# A nanobody against the copper chaperone PCu(A)C: worked variants

The target is the copper chaperone PCu(A)C from Sphingomonadaceae, and the binder is a nanobody of 126 residues. Both chains are numbered sequentially from the first residue shown.

Target sequence: MRRLLLPLLALAALPALASCEKREVTVTDGWVRLSPNPDAPSAAYFTVKGGSEATQLSAVGSEVAIRFEMHETTRENGMMQMKPLASVEIPANSSVKFEPGGKHVMIWNINPGIKPGQRMDMVFTFANGAQIEYPMAVRGAAGAAPAAGEHAGNHSG
Starting nanobody sequence: QVQLQESGGGLVQAGGSLRLSCAASGNIYIIIIMGWYRQAPGKERELVASITSGGRTNYADSVKGRFTISRDNAKNTVYLQMNSLKPEDTAVYYCAAKLWDPDDDPDYDLSKGGYWGQGTQVTVSS

Predicted starting complex, target first:
Amino acid sequence: MRRLLLPLLALAALPALASCEKREVTVTDGWVRLSPNPDAPSAAYFTVKGGSEATQLSAVGSEVAIRFEMHETTRENGMMQMKPLASVEIPANSSVKFEPGGKHVMIWNINPGIKPGQRMDMVFTFANGAQIEYPMAVRGAAGAAPAAGEHAGNHSG
Amino acid sequence: QVQLQESGGGLVQAGGSLRLSCAASGNIYIIIIMGWYRQAPGKERELVASITSGGRTNYADSVKGRFTISRDNAKNTVYLQMNSLKPEDTAVYYCAAKLWDPDDDPDYDLSKGGYWGQGTQVTVSS
């Protein structure tokens, strides 16, 4: 006399919660090219990942700097052109890059206590009301990080 | 494209004065440094004076106390007031400027990668 035991497959049905959430905009890969010269601005670069709904990046700020301007660099007939951006469109499910040769944030008067290798917090404000604080990696001069110049006996301090 | 237009050169007697101007035009955003070089016949081009966007100045030793550089950032214009001119100041004077490049670190050496004017002749007679 053999009784058929049906195997009960317990299906974990928990993934439905993730499908119900609206995804928010995010910021990744943020860094600042710190100007070694106080008379010149620094540049910030980052990636904005669009969430479930389209928005605009409307402002960038920080408590450790005075002035921020969004710009786009283009090259036309060998000439560099720089265009101010009042806002930047962030389509749903997009990846919008601020990168060398393209969009950047110009930063004036970063607190002189900020040094290469440190972090500085920046706040990204979106038209949909989202605000994101991101710890930007502070970098010195690209290709101008002469180890001999920084470690050689030309220290003045 | 950025263009630099010098003006104010000419012939002047020793002890006299001239004021050079250089206006930058074109698709300009930020000029981080402007300045003047000069080249006399048979000599190398030399820096005369430079001024940063923040107003820091640098002068060749041969012109200190006689020449004054200034700039009007709103007009993208630099000026060189030349007083107590000497025959050895005779040269072609070239304006130079460097723009801020977000993709590169500022290098305040105008002789590297800047824009140049066509030059203006200054002749100081004895």
């Amino acid at each position: 006399m053999r009784r058929l035991l049906l195997p009960l497959l317990a299906l974990a049905a928990l993934p439905a919660l993730a499908s119900c959430e609206k995804r928010e905009v995010t910021v990744t890969d943020g860094w600042v090219r710190l100007s070694p010269n106080p008379d010149a601005p620094s540049a910030a670069y980052f990636t904005v990942k669009g969430g479930s709904e389209a928005t605009q990046l409307s402002a960038v700020g920080s408590e450790v700097a005075i002035r921020f301007e969004m710009h786009e660099t283009t090259r036309e007939n060998g000439m560099m052109q720089m265009k101010p951006l009042a806002s930047v469109e962030i389509p749903a499910n997009s990846s919008v890059k601020f990168e060398p040769g393209g969009k950047h944030v110009m930063i004036w008067n970063i607190n002189p206590g900020i040094k290469p290798g440190q972090r500085m917090d920046m706040v990204f404000t979106f038209a949909n009301g989202a605000q994101i604080e991101y710890p930007m990696a502070v970098r010195g001069a690209a290709g101008a990080a002469p180890a001999a110049g920084e470690h050689a006996g030309n220290h003045s301090g | 494209q950025v263009q630099l237009q010098e003006s104010g050169g000419g012939l002047v007697q020793a002890g006299g004065s001239l004021r050079l101007s250089c206006a930058a035009s074109g698709n300009i955003y930020i000029i981080i440094i402007m300045g003047w070089y000069r080249q006399a016949p048979g000599k190398e081009r030399e820096l005369v004076a430079s001024i940063t966007s923040g107003g820091r100045t640098n002068y060749a030793d041969s012109v200190k106390g006689r020449f004054t550089i200034s700039r009007d950032n709103a007009k993208n214009t630099v000026y060189l007031q030349m007083n107590s001119l000497k025959p050895e100041d005779t040269a072609v004077y070239y304006c130079a400027a460097k723009l801020w490049d977000p993709d590169d670190d500022p290098d305040y050496d105008l002789s590297k990668g800047g824009y140049w004017g066509q030059g203006t002749q200054v002749t100081v007679s004895s």

All structures and effects here were computed from modelled interfaces; none was measured by experiment.

The modelled site is a patch of β-strands edged by loops. The strands offer greasy and aromatic surface (Met80, Met82, Met106, Trp108) alongside charged residues (Arg33, Glu69, Arg75). The loops add Pro36, Asn37, Asp39, Ala40 and Pro41 on one stretch, and Pro100 and Gly101 on another. The nanobody meets this surface with its three variable loops, CDR1, CDR2 and CDR3. Each variant below is compared with the current lead, which at first is the starting design.

1. Asn27 lies in CDR1 and Asp103 in CDR3. What does Asn27→Leu + Asp103→Arg do to the starting design? Predicted binding is far weaker, and the lead stays as it was. In the lead, the Asn27 side chain hydrogen-bonds to the backbone of the target's Met80. Asp103 bonds to Tyr45 and to the backbone of Gly101, rests against Pro100, and uses its own backbone to reach Arg33. The variant yields no trustworthy placement, so its new contacts cannot be read. Leucine cannot replace a side-chain hydrogen bond, and arginine reverses the charge at 103; either may contribute, but the pair does not separate them.

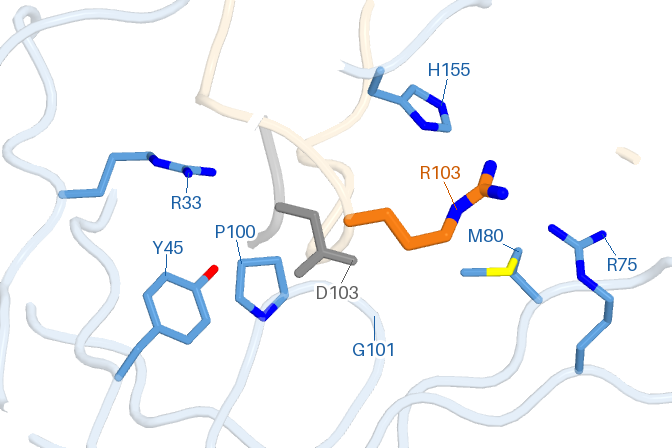
Asp103→Arg in close-up, with the old side chain gray, the new one orange and the target's Arg33, Tyr45, Arg75, Met80, Pro100, Gly101 and His155 blue. These views use one predicted model apiece and draw its polar contacts as dashes; the text counts only contacts that most of the models share.

2. How does the starting design respond to Ser53→Arg in CDR2 + Asp104→Thr in CDR3? Predicted binding is stronger, and this variant becomes the current lead. Ser53 had a side-chain hydrogen bond to the backbone of the target's Asp39; Arg53 instead lies against Trp108. Residue 104 makes only marginal contact with Arg33 before and after. The whole binder also resettles: Arg56 gains a hydrogen bond to Asn37, while Asp103 loses Tyr45. The larger side chain at 53 probably covers more of the target, though the gain belongs to the pair as tested.

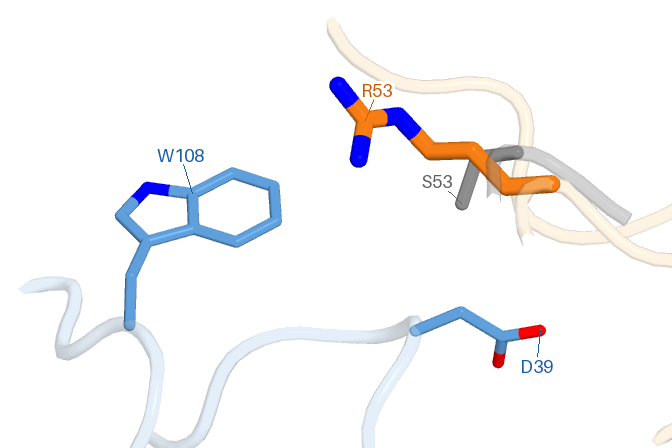
Ser53→Arg in close-up, with the target's Asp39 and Trp108.

3. Pro106 is in CDR3. What follows from Pro106→Asp in the current lead? Predicted binding is weaker, so the mutation is not kept. Pro106 rests against the target's Pro36, whereas Asp106 forms a hydrogen bond to Ser35. Nearby, Asp105 loses its bond to the backbone of Ala142. One likely reading is that a polar, charged side chain is a poor substitute for proline beside a nonpolar neighbour, and the new hydrogen bond does not make up the difference.

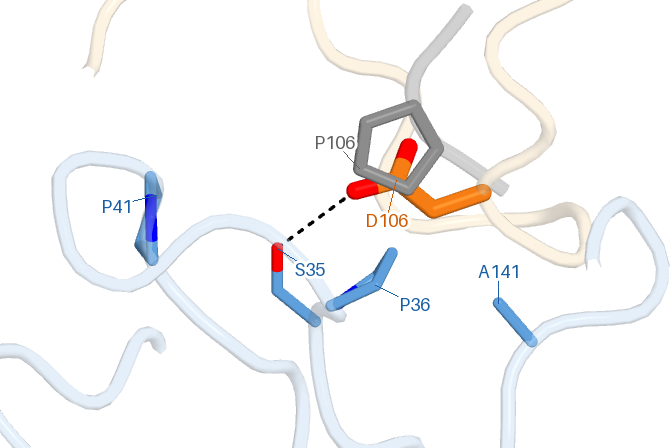
Pro106→Asp in close-up, with the target's Ser35, Pro36, Pro41 and Ala141.

4. Can bulk help at two further loop positions, through Gly54→Val in CDR2 + Asp105→Phe in CDR3? The prediction is weaker binding, and the current lead stands. Gly54 gives up a backbone hydrogen bond to Asp39, and Val54 touches Asp39 and Trp108 instead. Asp105 had a salt bridge with the target's Arg33 and a bond to the backbone of Ala142; Phe105 spreads over Arg33, Ser35, Ser42, Ala43 and Ala141. The binder moves as well. The added nonpolar contact seems not to repay the lost charge pairing and hydrogen bonds, but the two mutations remain unseparated.

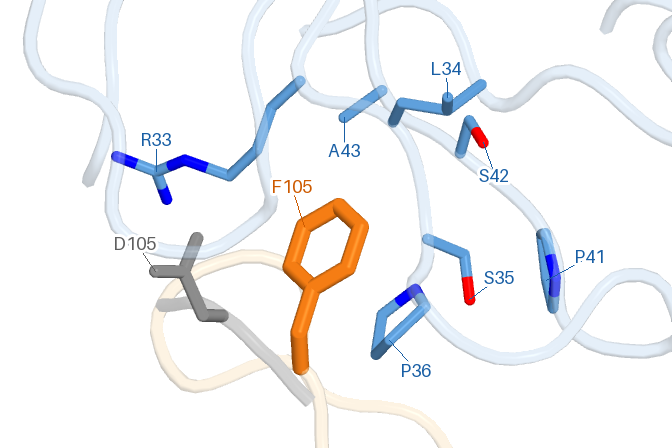
Asp105→Phe in close-up, with the target's Arg33, Leu34, Ser35, Pro36, Pro41, Ser42 and Ala43.

5. What is the effect of Tyr29→Leu in CDR1 + Asp103→Trp in CDR3? Binding is predicted to be far weaker, and the lead is unchanged. Tyr29 hydrogen-bonds to the target's His71 and lies against His71, Met82 and Met106. Asp103 now has a salt bridge with Arg75, besides its contacts with Arg33, Pro100 and Gly101. No reliable arrangement emerges for the variant. Neither replacement can reproduce the polar interactions of the residue it displaces, which may be part of the cause.

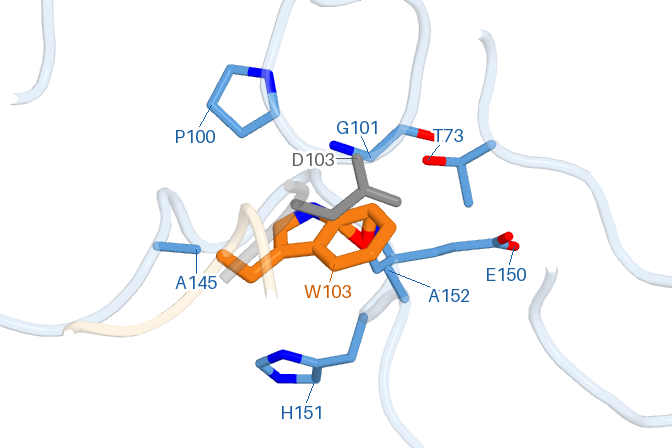
Asp103→Trp in close-up, with the target's Thr73, Pro100, Gly101, Ala145, Glu150, His151 and Ala152.

6. Suppose the replacement at 103 is small and polar: what does Asp103→Ser + Gly113→Glu, both in CDR3, do? Predicted binding is again far weaker, and the variant is set aside. Asp103 holds Arg75 by a salt bridge and the backbone of Gly101 by a hydrogen bond, while Gly113 has no steady contact with the target. The model gives no dependable pose to compare. Serine has no charge to offer Arg75, a plausible loss, but Glu113 cannot be excluded as a contributor.

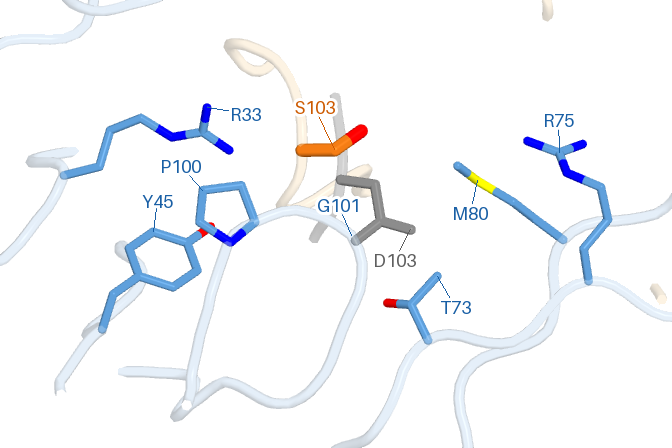
Asp103→Ser in close-up, with the target's Arg33, Tyr45, Thr73, Arg75, Met80, Pro100 and Gly101.

7. Two CDR1 neighbours change next: what does Tyr29→Trp + Ile30→Ser do? Predicted binding is stronger, and the variant becomes the current lead. Trp29 lies against the target's Met82 and Pro84, giving up the contacts with His71 and Met106. Ser30 touches Met80, where Ile30 had met Met106 and Trp108. As the binder shifts, Asn27 bonds to the backbones of Met80 and Met82, and Ile32 reaches Pro41; Arg56 loses its bond to Asn37. The rearranged CDR1 contacts may account for the gain, but the two mutations cannot be ranked.

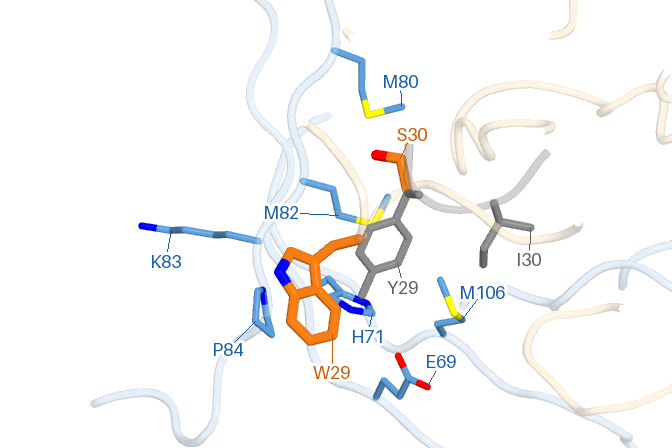
Tyr29→Trp and Ile30→Ser in close-up, with the target's Glu69, His71, Met80, Met82, Lys83, Pro84 and Met106.

8. Is an aromatic side chain a fair exchange at CDR2 position 53, as Arg53→Tyr? Predicted binding is far weaker, and Arg53 stays. In the current lead Arg53 forms a salt bridge with the target's Glu69, lies against Trp108, and sits near the like-charged Arg67, to which its backbone hydrogen-bonds. Tyr53 retains only Trp108. Elsewhere, Asp101 loses a salt bridge with Arg75. Tyrosine carries no positive charge for Glu69, which probably matters here.

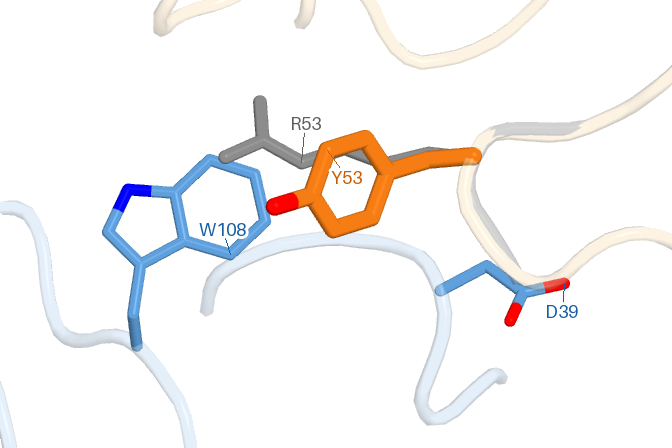
Arg53→Tyr in close-up, the old binder laid onto the new pose, with the target's Asp39 and Trp108.

9. What becomes of the lead with Arg53→Val in CDR2 + Asp103→Tyr in CDR3? It fares far worse in predicted binding and is not carried forward. Arg53 pairs with Glu69 and Asp103 with the target's Arg75, and the variant removes both charges at once. No credible pose results, so the contacts made by Val53 and Tyr103 are unknown. Losing two charge pairings is a reasonable suspicion, with no way to divide the blame.

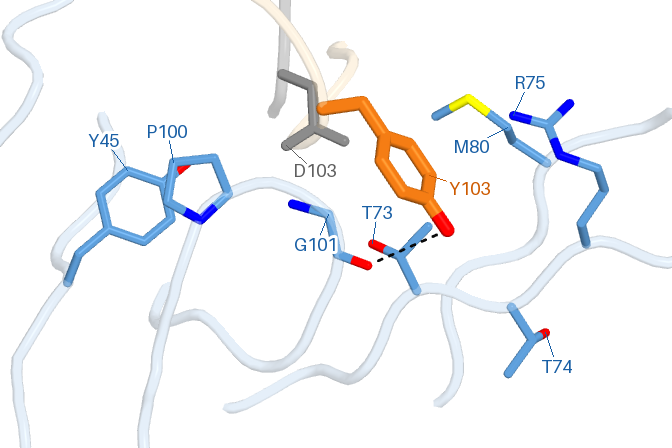
Asp103→Tyr in close-up, with the target's Tyr45, Thr73, Thr74, Arg75, Met80, Pro100 and Gly101.

10. If the charge at 53 is kept, how does Arg53→Lys + Asp103→Arg fare? Predicted binding is far weaker, and the current lead remains. Lysine is positive like arginine, so it could in principle still pair with Glu69. At 103, however, a negative residue facing the target's Arg75 becomes a positive one, and like charges repel. That makes Arg103 the likelier problem, but the model finds no convincing pose and the pair leaves the question open.

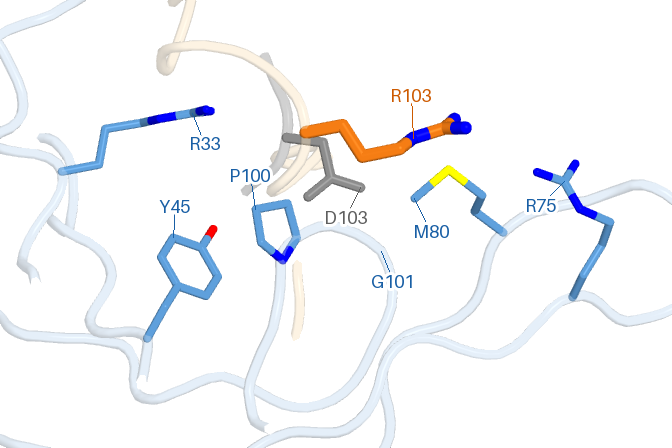
Asp103→Arg in close-up, with the target's Arg33, Tyr45, Arg75, Met80, Pro100 and Gly101.

11. Gly113 sits late in CDR3, away from the target. What does Gly113→Tyr do alone? Predicted binding is stronger, and the variant becomes the current lead. Yet Tyr113, like Gly113, makes no steady contact. The changes appear elsewhere: Asp101 now touches the target's Met80, and Tyr108 moves from Asn37 to Ser35 and Pro36, while Thr52 leaves Asp39. An indirect effect on the loop is possible, but the contacts do not establish how it would work.

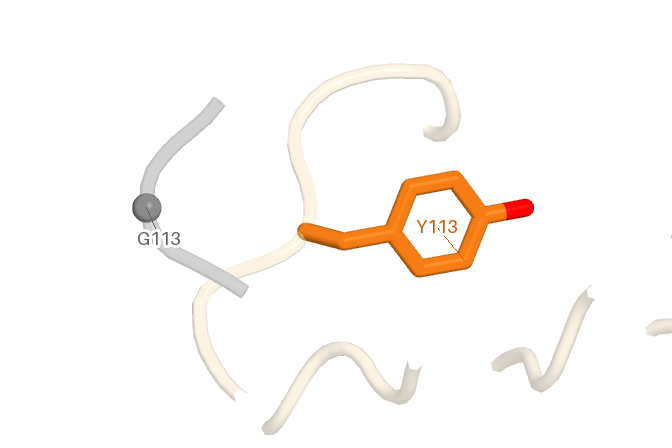
Gly113→Tyr in close-up, the old binder laid onto the new pose, with no target residue close enough to be drawn.

12. What does Trp29→Tyr in CDR1 + Leu99→Gly in CDR3 change? Predicted binding is about the same, so the current lead is retained. Tyr29 rests against the target's Met82 and Pro84 just as Trp29 does, and residue 99 has no steady contact in either form. Both side chains at 29 are aromatic, which fits the small effect.

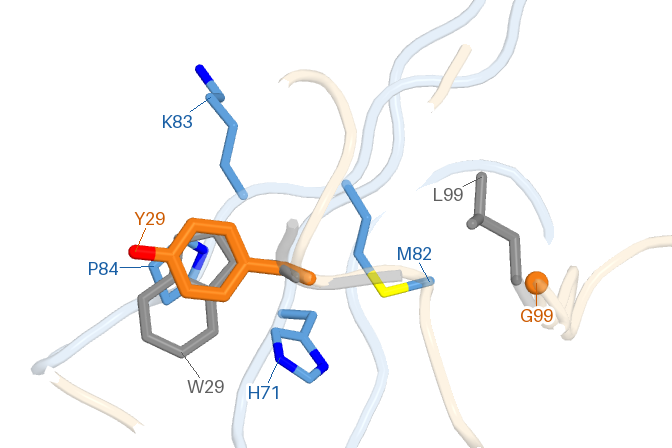
Trp29→Tyr and Leu99→Gly in close-up, with the target's His71, Met82, Lys83 and Pro84.

13. Arg53→Tyr can now be asked of the newer lead: does the altered background change the answer? Predicted binding is weaker, and the mutation is left out. Both side chains lie against the target's Glu69 and Trp108, but only Arg53 forms the salt bridge with Glu69. With the other contacts at this position retained, the missing charge is the simplest explanation.

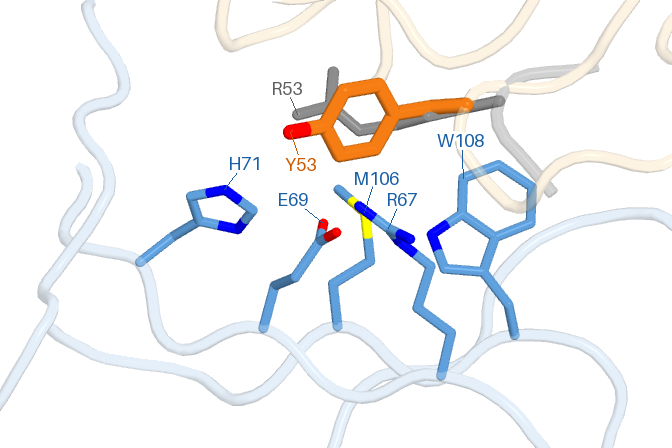
Arg53→Tyr in close-up, with the target's Arg67, Glu69, His71, Met106 and Trp108.

14. Consider two conservative CDR3 replacements, Trp100→Phe + Asp103→Glu. What happens? Predicted binding falls to far weaker, and the lead is kept. Trp100 touches the target's Pro41, Ser42, Ala43, His104 and Met106; Phe100 keeps only Pro41 and Met106. Glu103 preserves the salt bridge with Arg75 and the bond to the backbone of Gly101, but exchanges Pro100 for Met80 and Gly101 as neighbours. Pro102 also loses its backbone hydrogen bond to Tyr45. Phenylalanine's smaller ring system probably covers less surface, though Glu103 may share in the loss.

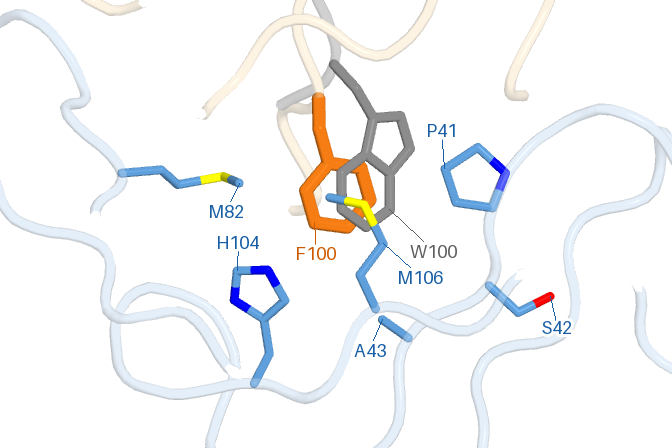
Trp100→Phe in close-up, with the target's Pro41, Ser42, Ala43, Met82, His104 and Met106.

15. What does Ile32→Leu in CDR1 + Asp101→Ser in CDR3 do? Binding is predicted to be far weaker, and neither mutation is adopted. Ile32 touches the target's Pro41 and Trp108; Leu32 keeps Trp108 but trades Pro41 for Ala40. Asp101 has a salt bridge with Arg75 and lies against Met80, while Ser101 has no steady contact. Contacts by Trp29, Trp100 and Leu110 thin out too. The lost charge pairing at 101 is the clearest difference, without proving that it acts alone.

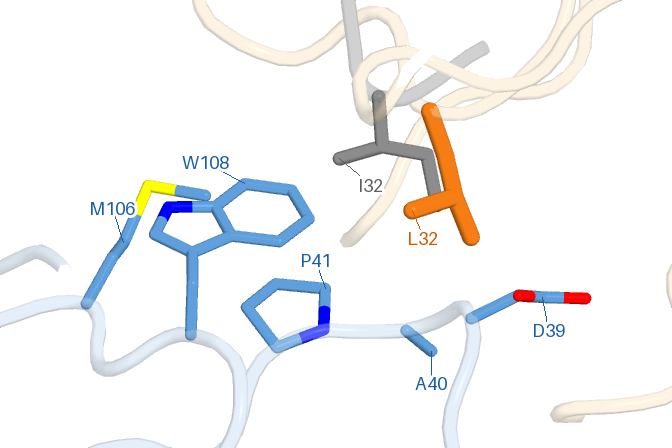
Ile32→Leu in close-up, with the target's Asp39, Ala40, Pro41, Met106 and Trp108.

16. How does the lead take Asp101→Ser + Tyr108→Glu, both in CDR3? Predicted binding is far weaker, and the lead is untouched. Ser101 makes only fleeting contact with Met80 and Met82, without the salt bridge to the target's Arg75. Tyr108 lies against Ser35, Pro36, Ala40 and Ala141 and hydrogen-bonds through its backbone to Asn37; Glu108 has no steady contact. A charged side chain is probably less at home than tyrosine beside proline and alanines, but position 101 changes at the same time.

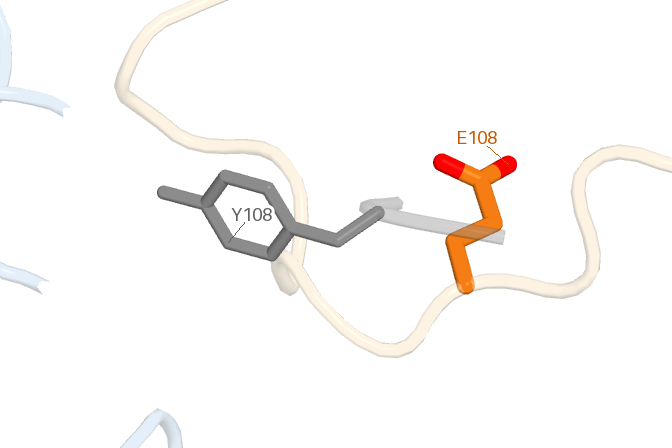
Tyr108→Glu in close-up, the old binder laid onto the new pose, with no target residue close enough to be drawn.

17. Would tyrosines serve at both loops, as Ile32→Tyr in CDR1 + Asp103→Tyr in CDR3? The variant is predicted to bind far more weakly, and the lead holds. Tyr32 actually touches more of the target than Ile32 did, adding Asp39 and Ala40 to Pro41 and Trp108. Tyr103 meets Thr73, Pro100 and Gly101, but the salt bridge with Arg75 is gone, and Asp101 loses its own bridge to that arginine. Extra contact at 32 evidently does not offset the losses, of which charge pairing is the most apparent.

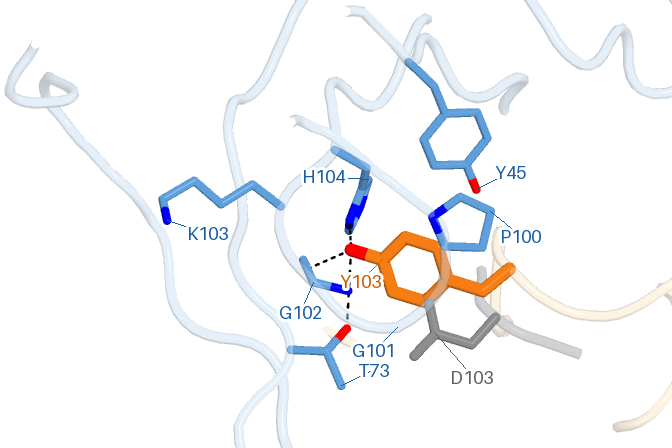
Asp103→Tyr in close-up, with the target's Tyr45, Thr73, Pro100, Gly101, Gly102, Lys103 and His104.

18. What does Trp29→Tyr do in the current lead when nothing else changes? Predicted binding is about the same, so Trp29 stays. Either residue lies against the target's Met82 and Pro84. This agrees with the earlier pair that included Leu99→Gly, and suggests that either large aromatic side chain suits the spot.

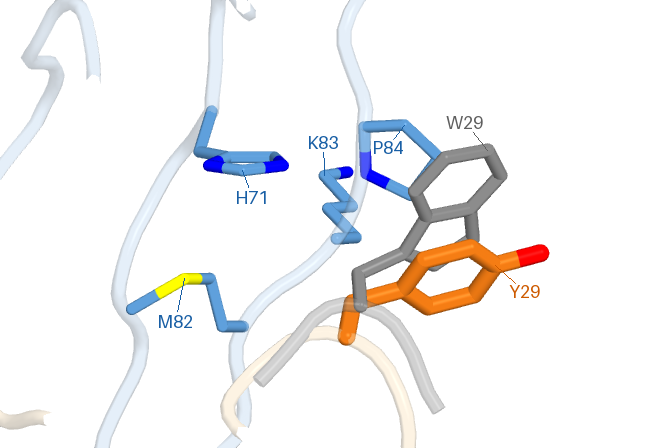
Trp29→Tyr in close-up, with the target's His71, Met82, Lys83 and Pro84.

The best design overall is therefore the lead formed at Gly113→Tyr. It carries Tyr29→Trp, Ile30→Ser, Ser53→Arg, Asp104→Thr and Gly113→Tyr, and its predicted binding is far stronger than that of the starting design.

Final nanobody sequence: QVQLQESGGGLVQAGGSLRLSCAASGNIWSIIIMGWYRQAPGKERELVASITRGGRTNYADSVKGRFTISRDNAKNTVYLQMNSLKPEDTAVYYCAAKLWDPDTDPDYDLSKYGYWGQGTQVTVSS

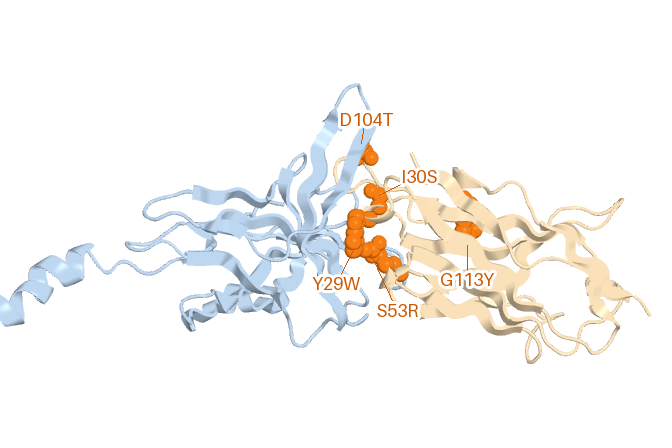
The whole final complex, with the target pale blue, the binder pale orange and the side chains that differ from the start shown as orange spheres.

What does this target want from a binder? The predictions favor negative charge in CDR3 facing the target's Arg75. Asp103 is the most consistent case: arginine, tryptophan, serine, tyrosine and even glutamate all accompany far weaker predicted binding, although each was tested beside another mutation. Asp101 also pairs with Arg75, and serine there fares badly in two pairs.

At 53, the predictions favor a side chain that is both long and positive, able to pair with Glu69 and lie against Trp108. Tyrosine alone is weaker in two backgrounds; lysine and valine were tried only alongside changes at 103, so their own effects are unknown.

The greasy parts of the site favor well-fitted nonpolar and aromatic side chains. Position 29 accepts tryptophan or tyrosine against Met82 and Pro84. Trp100 covers the surface around Pro41 and Met106, Ile32 bridges Pro41 and Trp108, and Tyr108 sits by Pro36; replacements at these three look poor, but only in pairs. Pro106→Asp, tested alone in an earlier lead, argues against putting a charge beside Pro36. Asn27 is worth keeping for its bonds to the backbones of Met80 and Met82, though its one replacement also came in a pair.

Two cautions remain. More contact is not always better, as Phe105 and Tyr32 show within their pairs. And a residue that never touches the target can still matter: Tyr113 improves the prediction for reasons the contacts leave unsettled.